Designing a minibinder against a SnoaL-like domain-containing protein

The target was a SnoaL-like domain-containing protein from Actinomycetes.

Target sequence: MDERGARAIVEEMLRRQQAGDDTFLDELVAVDMVNHAAGPQGRSGLAWILRTIDHDLGPVTLGQHHLIGNGDTVAQHLTLHGTHRESTMPLLADVPPSGRPTSWTFIHIWRVADEIIVEHWACRDDMGLLEQVRG

Starting binder: SFEEVKEKLLELSEKFAKTKAPWYYYLYYEFKAAKSMEEIREIYEKFKDQFLESFLKLMEEIIKEED

This is the structural model for those sequences.
């Protein structure tokens, strides 16, 4: 898949995420997606991660800064905006819900094959998030 | 039927995901990918030690209806 095709798939996933349309999980993410970042594997794993984030920091909004493609691989630089209302994710387990607004910035890397996301990497500004919720 | 069992398990897991713990959304997608009663039973055996007792009992009732 060329760069334009891969970018289009990641852009469509973002559009559905922002619309609250969970069909992107079924239609754009492989059942057996390989996750190299912290967290569980596959489509089921991604669904769990996203639901946990929404539970702890929701309602969320996503602001994309950069979308850079090279072949079948796409780097997505974005910020997740939310409110720290619960602390069930491991990163926040020792931080009582603060009620504070949050900005949590990620770089995701996605690999796309045959219009389906098949592989994922990430770097996350976890220290930035923790500084915001700890005060 | 398999389709009826699957539909009920999707509804149950989604309810538990919204009311009990996000982990049940993992189960939702595991059930959704299942293609047979055999795969449903494999999911049950793989994760049964992680279910809340209330979920386990309801799931067992749903699976029993197929028998």
């Amino acid at each position: 898949m060329d760069e334009r095709g891969a970018r289009a798939i990641v852009e469509e996933m973002l559009r559905r995420q922002q619309a609250g349309d969970d069909t992107f999980l079924d239609e754009l993410v492989a059942v057996d997606m390989v996750n190299h970042a912290a967290g569980p594997q596959g489509r089921s794993g991604l669904a769990w991660i996203l639901r946990t984030i929404d539970h702890d920091l929701g309602p969320v909004t996503l602001g994309q800064h950069h979308l850079i493609g090279n072949g079948d691989t796409v780097a997505q630089h974005l910020t997740l905006h939310g409110t720290h209302r619960e602390s069930t994710m491991p990163l926040l387990a020792d931080v009582p819900p603060s009620g504070r607004p949050t900005s949590w910035t990620f770089i995701h890397i996605w690999r796309v094959a045959d219009e389906i996301i098949v592989e994922h990497w990430a770097c996350r500004d976890d220290m930035g998030l923790l500084e915001q919720v700890r005060g | 039927s398999f389709e009826e069992v699957k539909e009920k398990l999707l509804e149950l897991s989604e309810k538990f995901a919204k009311t009990k713990a996000p982990w049940y959304y993992y189960l939702y997608y595991e059930f959704k990918a299942a293609k047979s009663m055999e795969e449903i039973r494999e999911i049950y055996e793989k994760f049964k030690d992680q279910f809340l007792e209330s979920f386990l009992k309801l799931m067992e009732e749903i699976i029993k209806e197929e028998d």

Every structure here, and every gain or loss in binding, was computed rather than measured.

1. Taken together, E30T and K32F appeared in the prediction to disfavor binding strongly. Both sat on the binder's second helix, where E30 had hydrogen-bonded to target S44 and K32 had formed a salt bridge with target D26. The variant could not be placed reliably on the target. Threonine has less reach than glutamate, and phenylalanine has no charge, so either substitution could have been responsible.

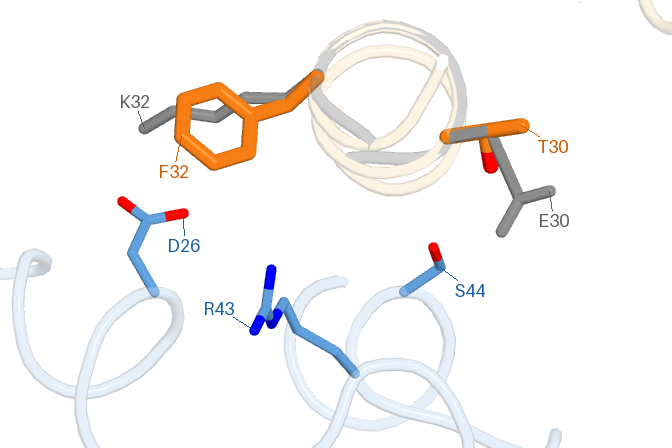
E30T and K32F, laid onto the parent's pose near target D26, R43 and S44, with old side chains gray, new ones orange and target residues blue. Throughout, dashed lines are the polar contacts of just the one model drawn; some don't hold up in repeat predictions, and the text doesn't count them.

2. What M59F and D67S did, basically, was boost predicted binding. Position 59 lay in the binder's fourth helix and position 67 at its very end. Neither touched the target consistently, before or after, so the contacts did not explain the gain. Both substitutions went into the parent sequence, the best design so far.

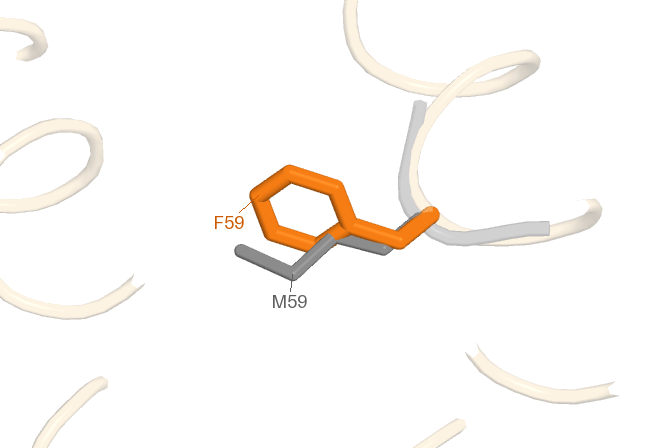
M59F, with no target residue close enough to draw.

3. If Y25H, Y26I and A33I were applied to the binder, predicted binding went down sharply. Back on the second helix, Y25 had lain against target R51 and hydrogen-bonded to it, Y26 had covered target S44, G45 and W48, and A33 had touched target V31. No dependable pose remained. We had shrunk both tyrosines and enlarged the alanine at once, so lost surface and crowding were both possible causes.

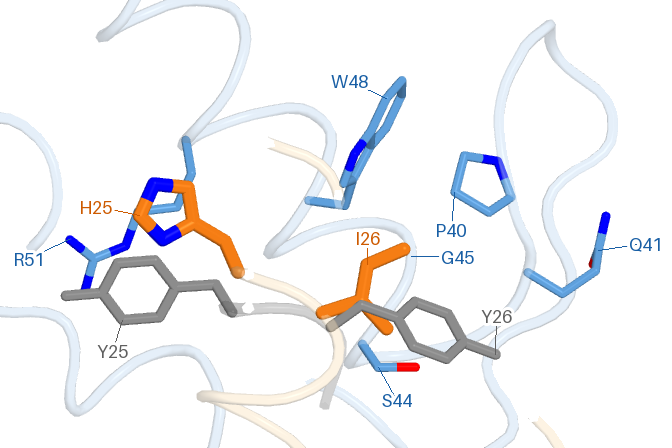
Y26I and Y25H, with target residues including S44, G45, W48 and R51.

4. Within the binder, P22F and E30M greatly decreased the predicted affinity for the target. P22, early in the second helix, had nestled against target R51, T52 and H55. E30 had made hydrogen bonds with target S44, backbone bonding included. The variant's position on the target was uncertain. Phenylalanine may have been too bulky for the proline's place, and methionine had no carboxylate to offer the serine.

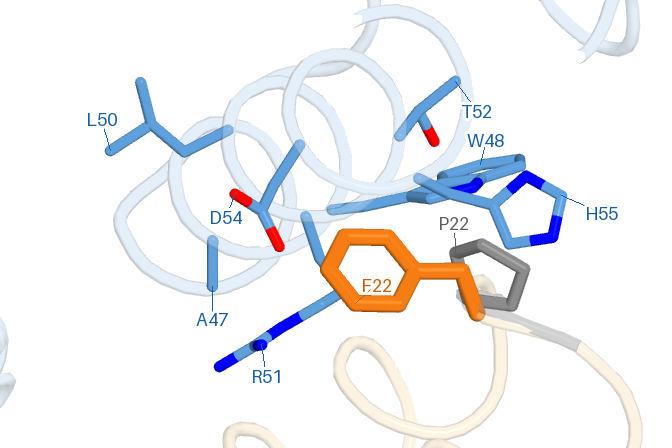
P22F, laid onto the parent's pose near target W48, R51, T52 and H55.

5. When F47N was introduced into the parent sequence, modelled binding to the target was improved. This swapped a large hydrophobic ring in the binder's third helix for a small polar amide. Neither made lasting contact with the target. Perhaps the helices settled differently, but the contacts gave no answer. N47 was carried forward.

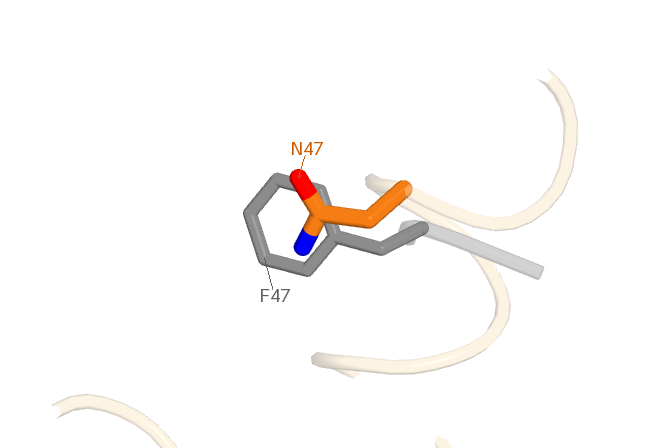
F47N, with no target residue within drawing range.

6. For Y26I, E30T and K32R together, predicted binding was much lower. The substitutions removed the ring lying over target S44, G45 and W48, shortened the hydrogen-bonding partner of target S44, and replaced the lysine paired with target D26. Again we had no trustworthy pose. Arginine kept the positive charge, which made the other two the likelier suspects, though none was isolated.

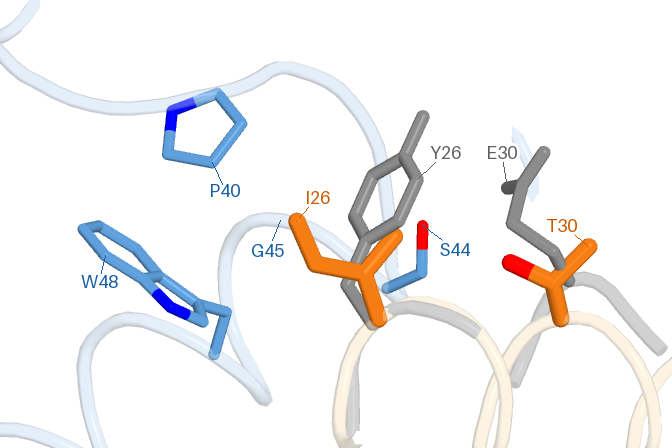
Y26I and E30T, with target P40, S44, G45 and W48.

7. Taken as a group, W23F, Q50M and F51M appeared to favor binding in the model. On the binder's second helix, phenylalanine kept the contact that tryptophan had made with target W48. On the third, Q50 had had no regular partner, whereas M50 now reached that same W48. Loop position 51 made no sustained contact either way. Methionine's flexible, nonpolar chain suits an indole ring, so the added packing plausibly helped, but we could not divide the credit. All three joined the parent sequence.

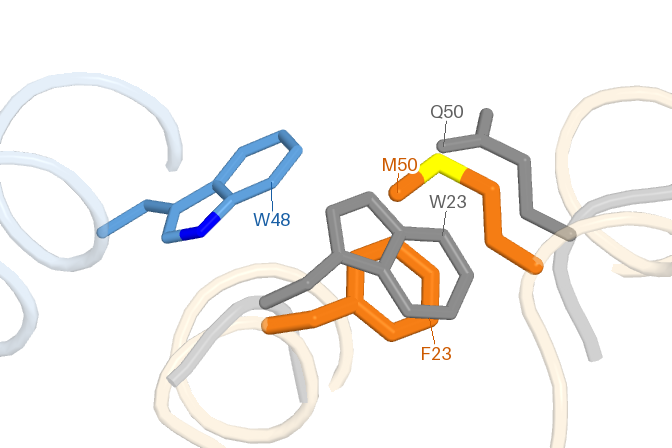
W23F and Q50M, with target W48.

8. What Y25T and K32Y did was reduce predicted binding by a large margin. This time we had a pose to inspect. T25 still touched target R51, and also target A47, but the tyrosine's hydrogen bond to the arginine was gone. Y32 rested against target D26 and hydrogen-bonded to it, in place of the lysine's salt bridge. So both positions stayed in contact, which suggested that the kind of contact mattered: a ring beside the arginine, a charge beside the aspartate, or both.

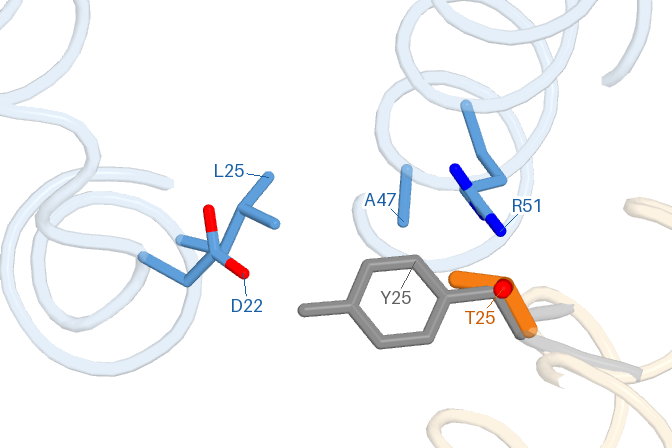
Y25T, with target D22, L25, A47 and R51.

9. If the parent sequence received P22V, F23L and E30D, computed binding fell steeply. These looked like mild exchanges, yet no convincing complex emerged. Valine lacked the proline ring that had met target R51, T52 and H55, leucine offered target W48 no aromatic face, and aspartate had less reach toward target S44. Any of these might have contributed.

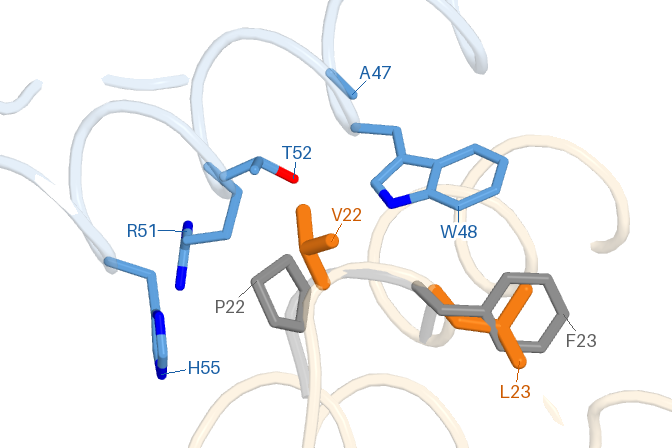
P22V and F23L, laid onto the parent's pose near target W48, R51, T52 and H55.

10. Within the binder, the A33S change decreased the predicted affinity for the target. Alanine had touched V31, in a target loop, and serine still did. The difference was a hydroxyl, which gained no hydrogen bond to the target. A polar group probably made a poorer neighbor for valine, and serine is also less inclined to form a helix. We kept A33.

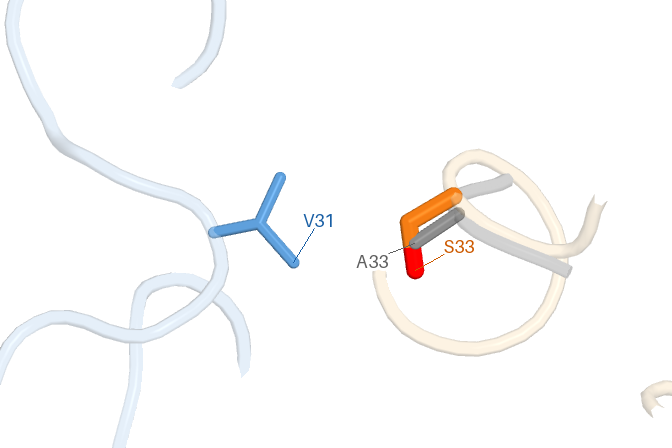
A33S, with target V31.

11. When Y26H was introduced into the parent sequence, predicted binding was greatly weakened. Tyrosine had spanned S44, G45 and W48 on a target helix, where the glycine's lack of a side chain leaves room for a broad ring. With histidine, the binder found no well-defined position. This substitution came alone, so we could infer that a smaller, more polar ring served that surface poorly.

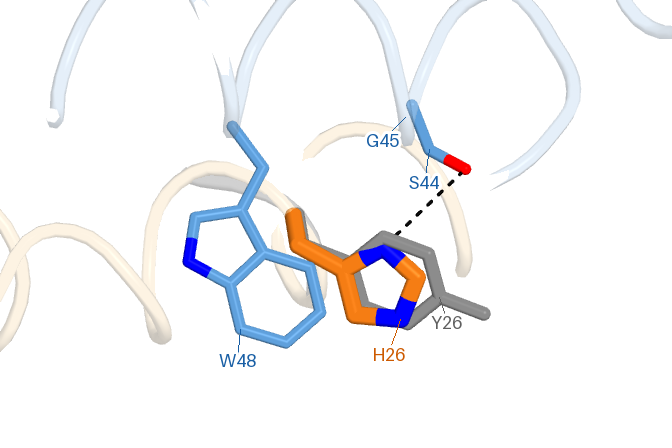
Y26H, with target S44, G45 and W48.

12. For Y25Q, Y29I and M50D, computed binding was far lower. Y29, on the binder's second helix, had reached across target L25, R43, S44 and A47, a spread that isoleucine would struggle to cover. The other substitutions took the ring away from target R51 and put a charge where methionine had met target W48. With no reliable pose, we could not separate these effects.

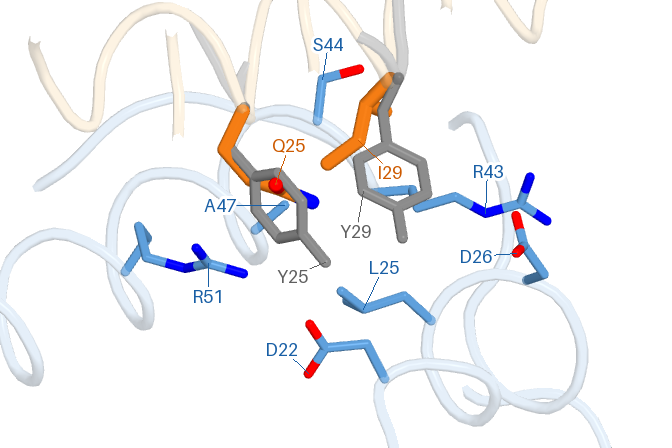
Y29I and Y25Q, laid onto the parent's pose near target L25, R43, S44, A47 and R51.

13. Taken on its own, A17G appeared to favor binding in the prediction. The position lay in the binder's first helix, and neither residue engaged the target consistently. Glycine usually loosens a helix, which might have let the turn into the second helix adjust, but the contacts offered no explanation. G17 entered the parent sequence.

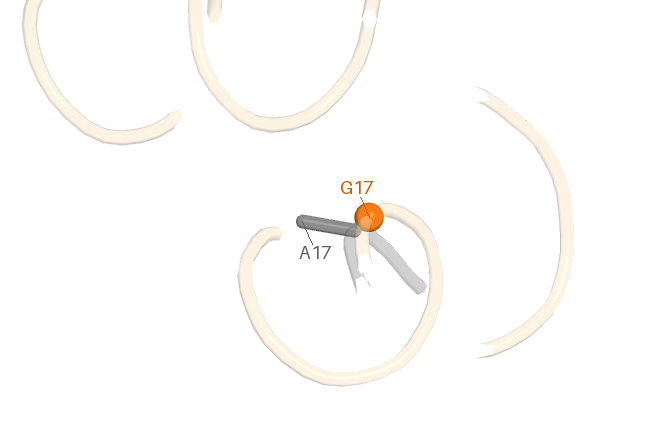
A17G, with no target residue near enough to show.

14. What E30D did, now by itself, was cut predicted binding drastically. Glutamate had rested against target S44 and hydrogen-bonded to it, while the aspartate variant could not be positioned with any certainty. The charge was the same, and the side chain just one methylene shorter. So negative charge was apparently not enough, and the carboxylate probably had to arrive at the right distance and angle.

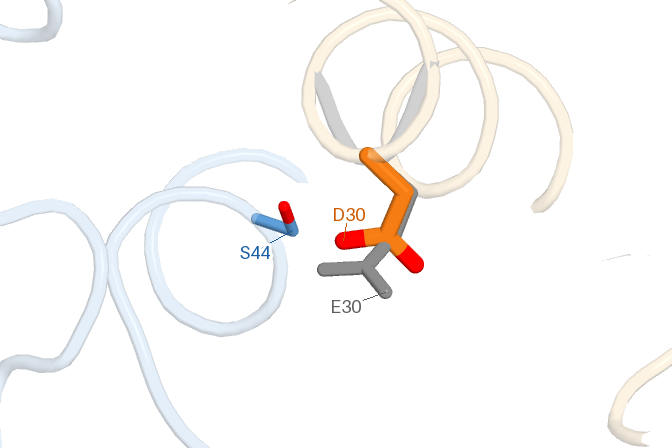
E30D, laid onto the parent's pose near target S44.

15. If Y26H was applied to the parent sequence that now carried G17, predicted binding again dropped a long way. Here we did get a pose. Histidine touched target S44 and W48 and even hydrogen-bonded to the serine, but it no longer covered target G45. Meanwhile the backbone hydrogen bond between binder E30 and target S44 disappeared. The new bond evidently did not make up for the poorer fit.

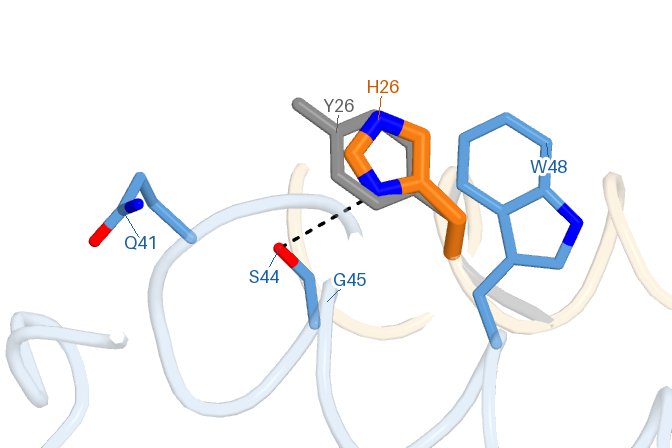
Y26H, with target Q41, S44, G45 and W48.

16. Within the binder, P22A, F23M and Y25F together caused a large decrease in predicted affinity. They trimmed the residue facing target R51, T52 and H55, removed the ring beside target W48, and deleted the hydroxyl near target R51. No credible pose was found. That hydroxyl's hydrogen bond was already absent from this parent's model, so suspicion fell more on positions 22 and 23, without settling the matter.

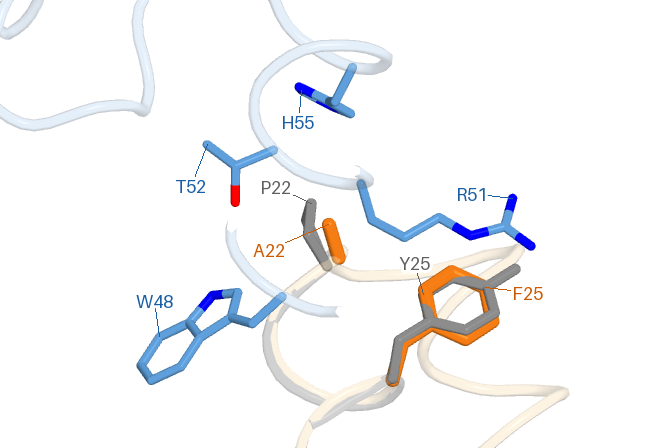
P22A and Y25F, laid onto the parent's pose near target W48, R51, T52 and H55.

17. When Y25D was introduced into the parent sequence, modelled binding was weakened. Aspartate kept the contact with target R51 and added a salt bridge, which sounded attractive. But look along the helix: binder Y26 lost touch with target G45, and binder E30 lost its backbone hydrogen bond to target S44. The tyrosine may have helped seat the whole helix in a way the charge pair could not.

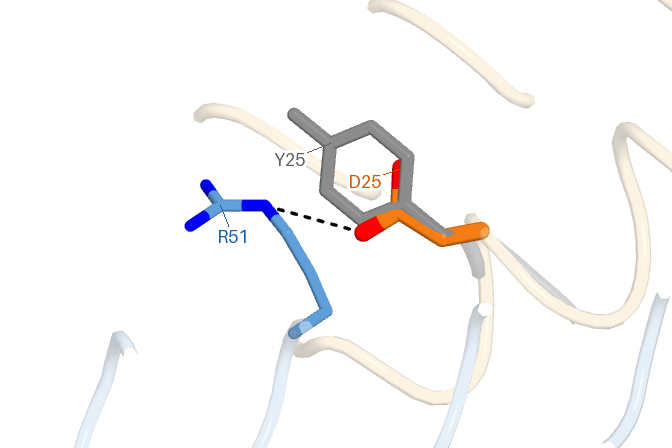
Y25D, with target R51.

18. For P22I, F23Y and F59M, predicted binding was very much lower. Isoleucine replaced the proline against target R51, T52 and H55, tyrosine added a hydroxyl to the ring beside target W48, and position 59, which had no persistent target contact, returned to methionine. The binder's placement was again uncertain. Every variant lacking P22 had fared badly, although each had carried other substitutions too.

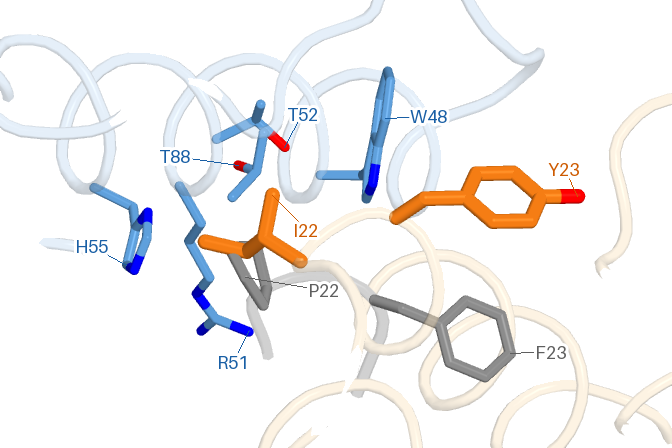
P22I and F23Y, with target W48, R51, T52, H55 and T88.

The best design overall was the one from trial 13, carrying A17G, W23F, F47N, Q50M, F51M, M59F and D67S. It was predicted to bind far better than the starting binder, with a confidently modelled interface.

Final binder: SFEEVKEKLLELSEKFGKTKAPFYYYLYYEFKAAKSMEEIREIYEKNKDMMLESFLKLFEEIIKEES

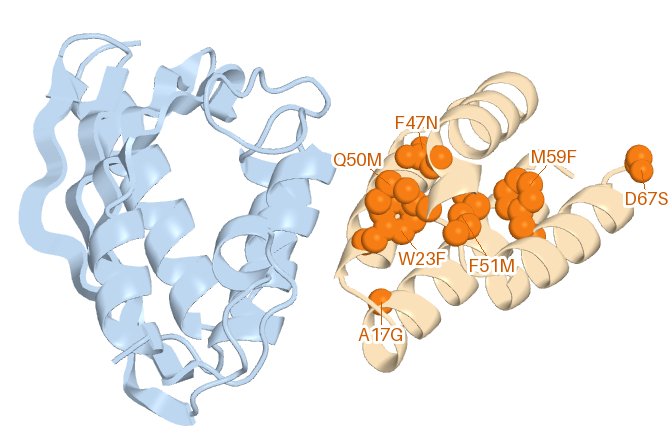
The whole final complex, with the target pale blue, the binder pale orange and side chains that differ from the start as orange spheres.

So what did this target want? The predictions favored one binder helix lying against the target's helical stretch from R43 to H55. The clearest preferences were binder Y26, a broad ring over target S44, G45 and W48, and binder E30, long enough to hydrogen-bond to target S44. Single substitutions also supported binder Y25 against target R51, and the small, nonpolar binder A33 against target V31.

With evidence only from combined substitutions, the predictions favored keeping the binder's compact P22 against target R51, T52 and H55, its aromatic Y29 across target L25, R43, S44 and A47, and its positive K32 opposite target D26. They likewise favored hydrophobic cover for target W48, supplied by binder F23 and M50.

The things to avoid, by these predictions, were shrinking the interface tyrosines, shortening the glutamate, putting a polar group at binder position 33, and trading a well-fitted ring for a new hydrogen bond or salt bridge. The room for predicted improvement lay mostly outside the contact helix, often at positions whose contacts did not reveal why.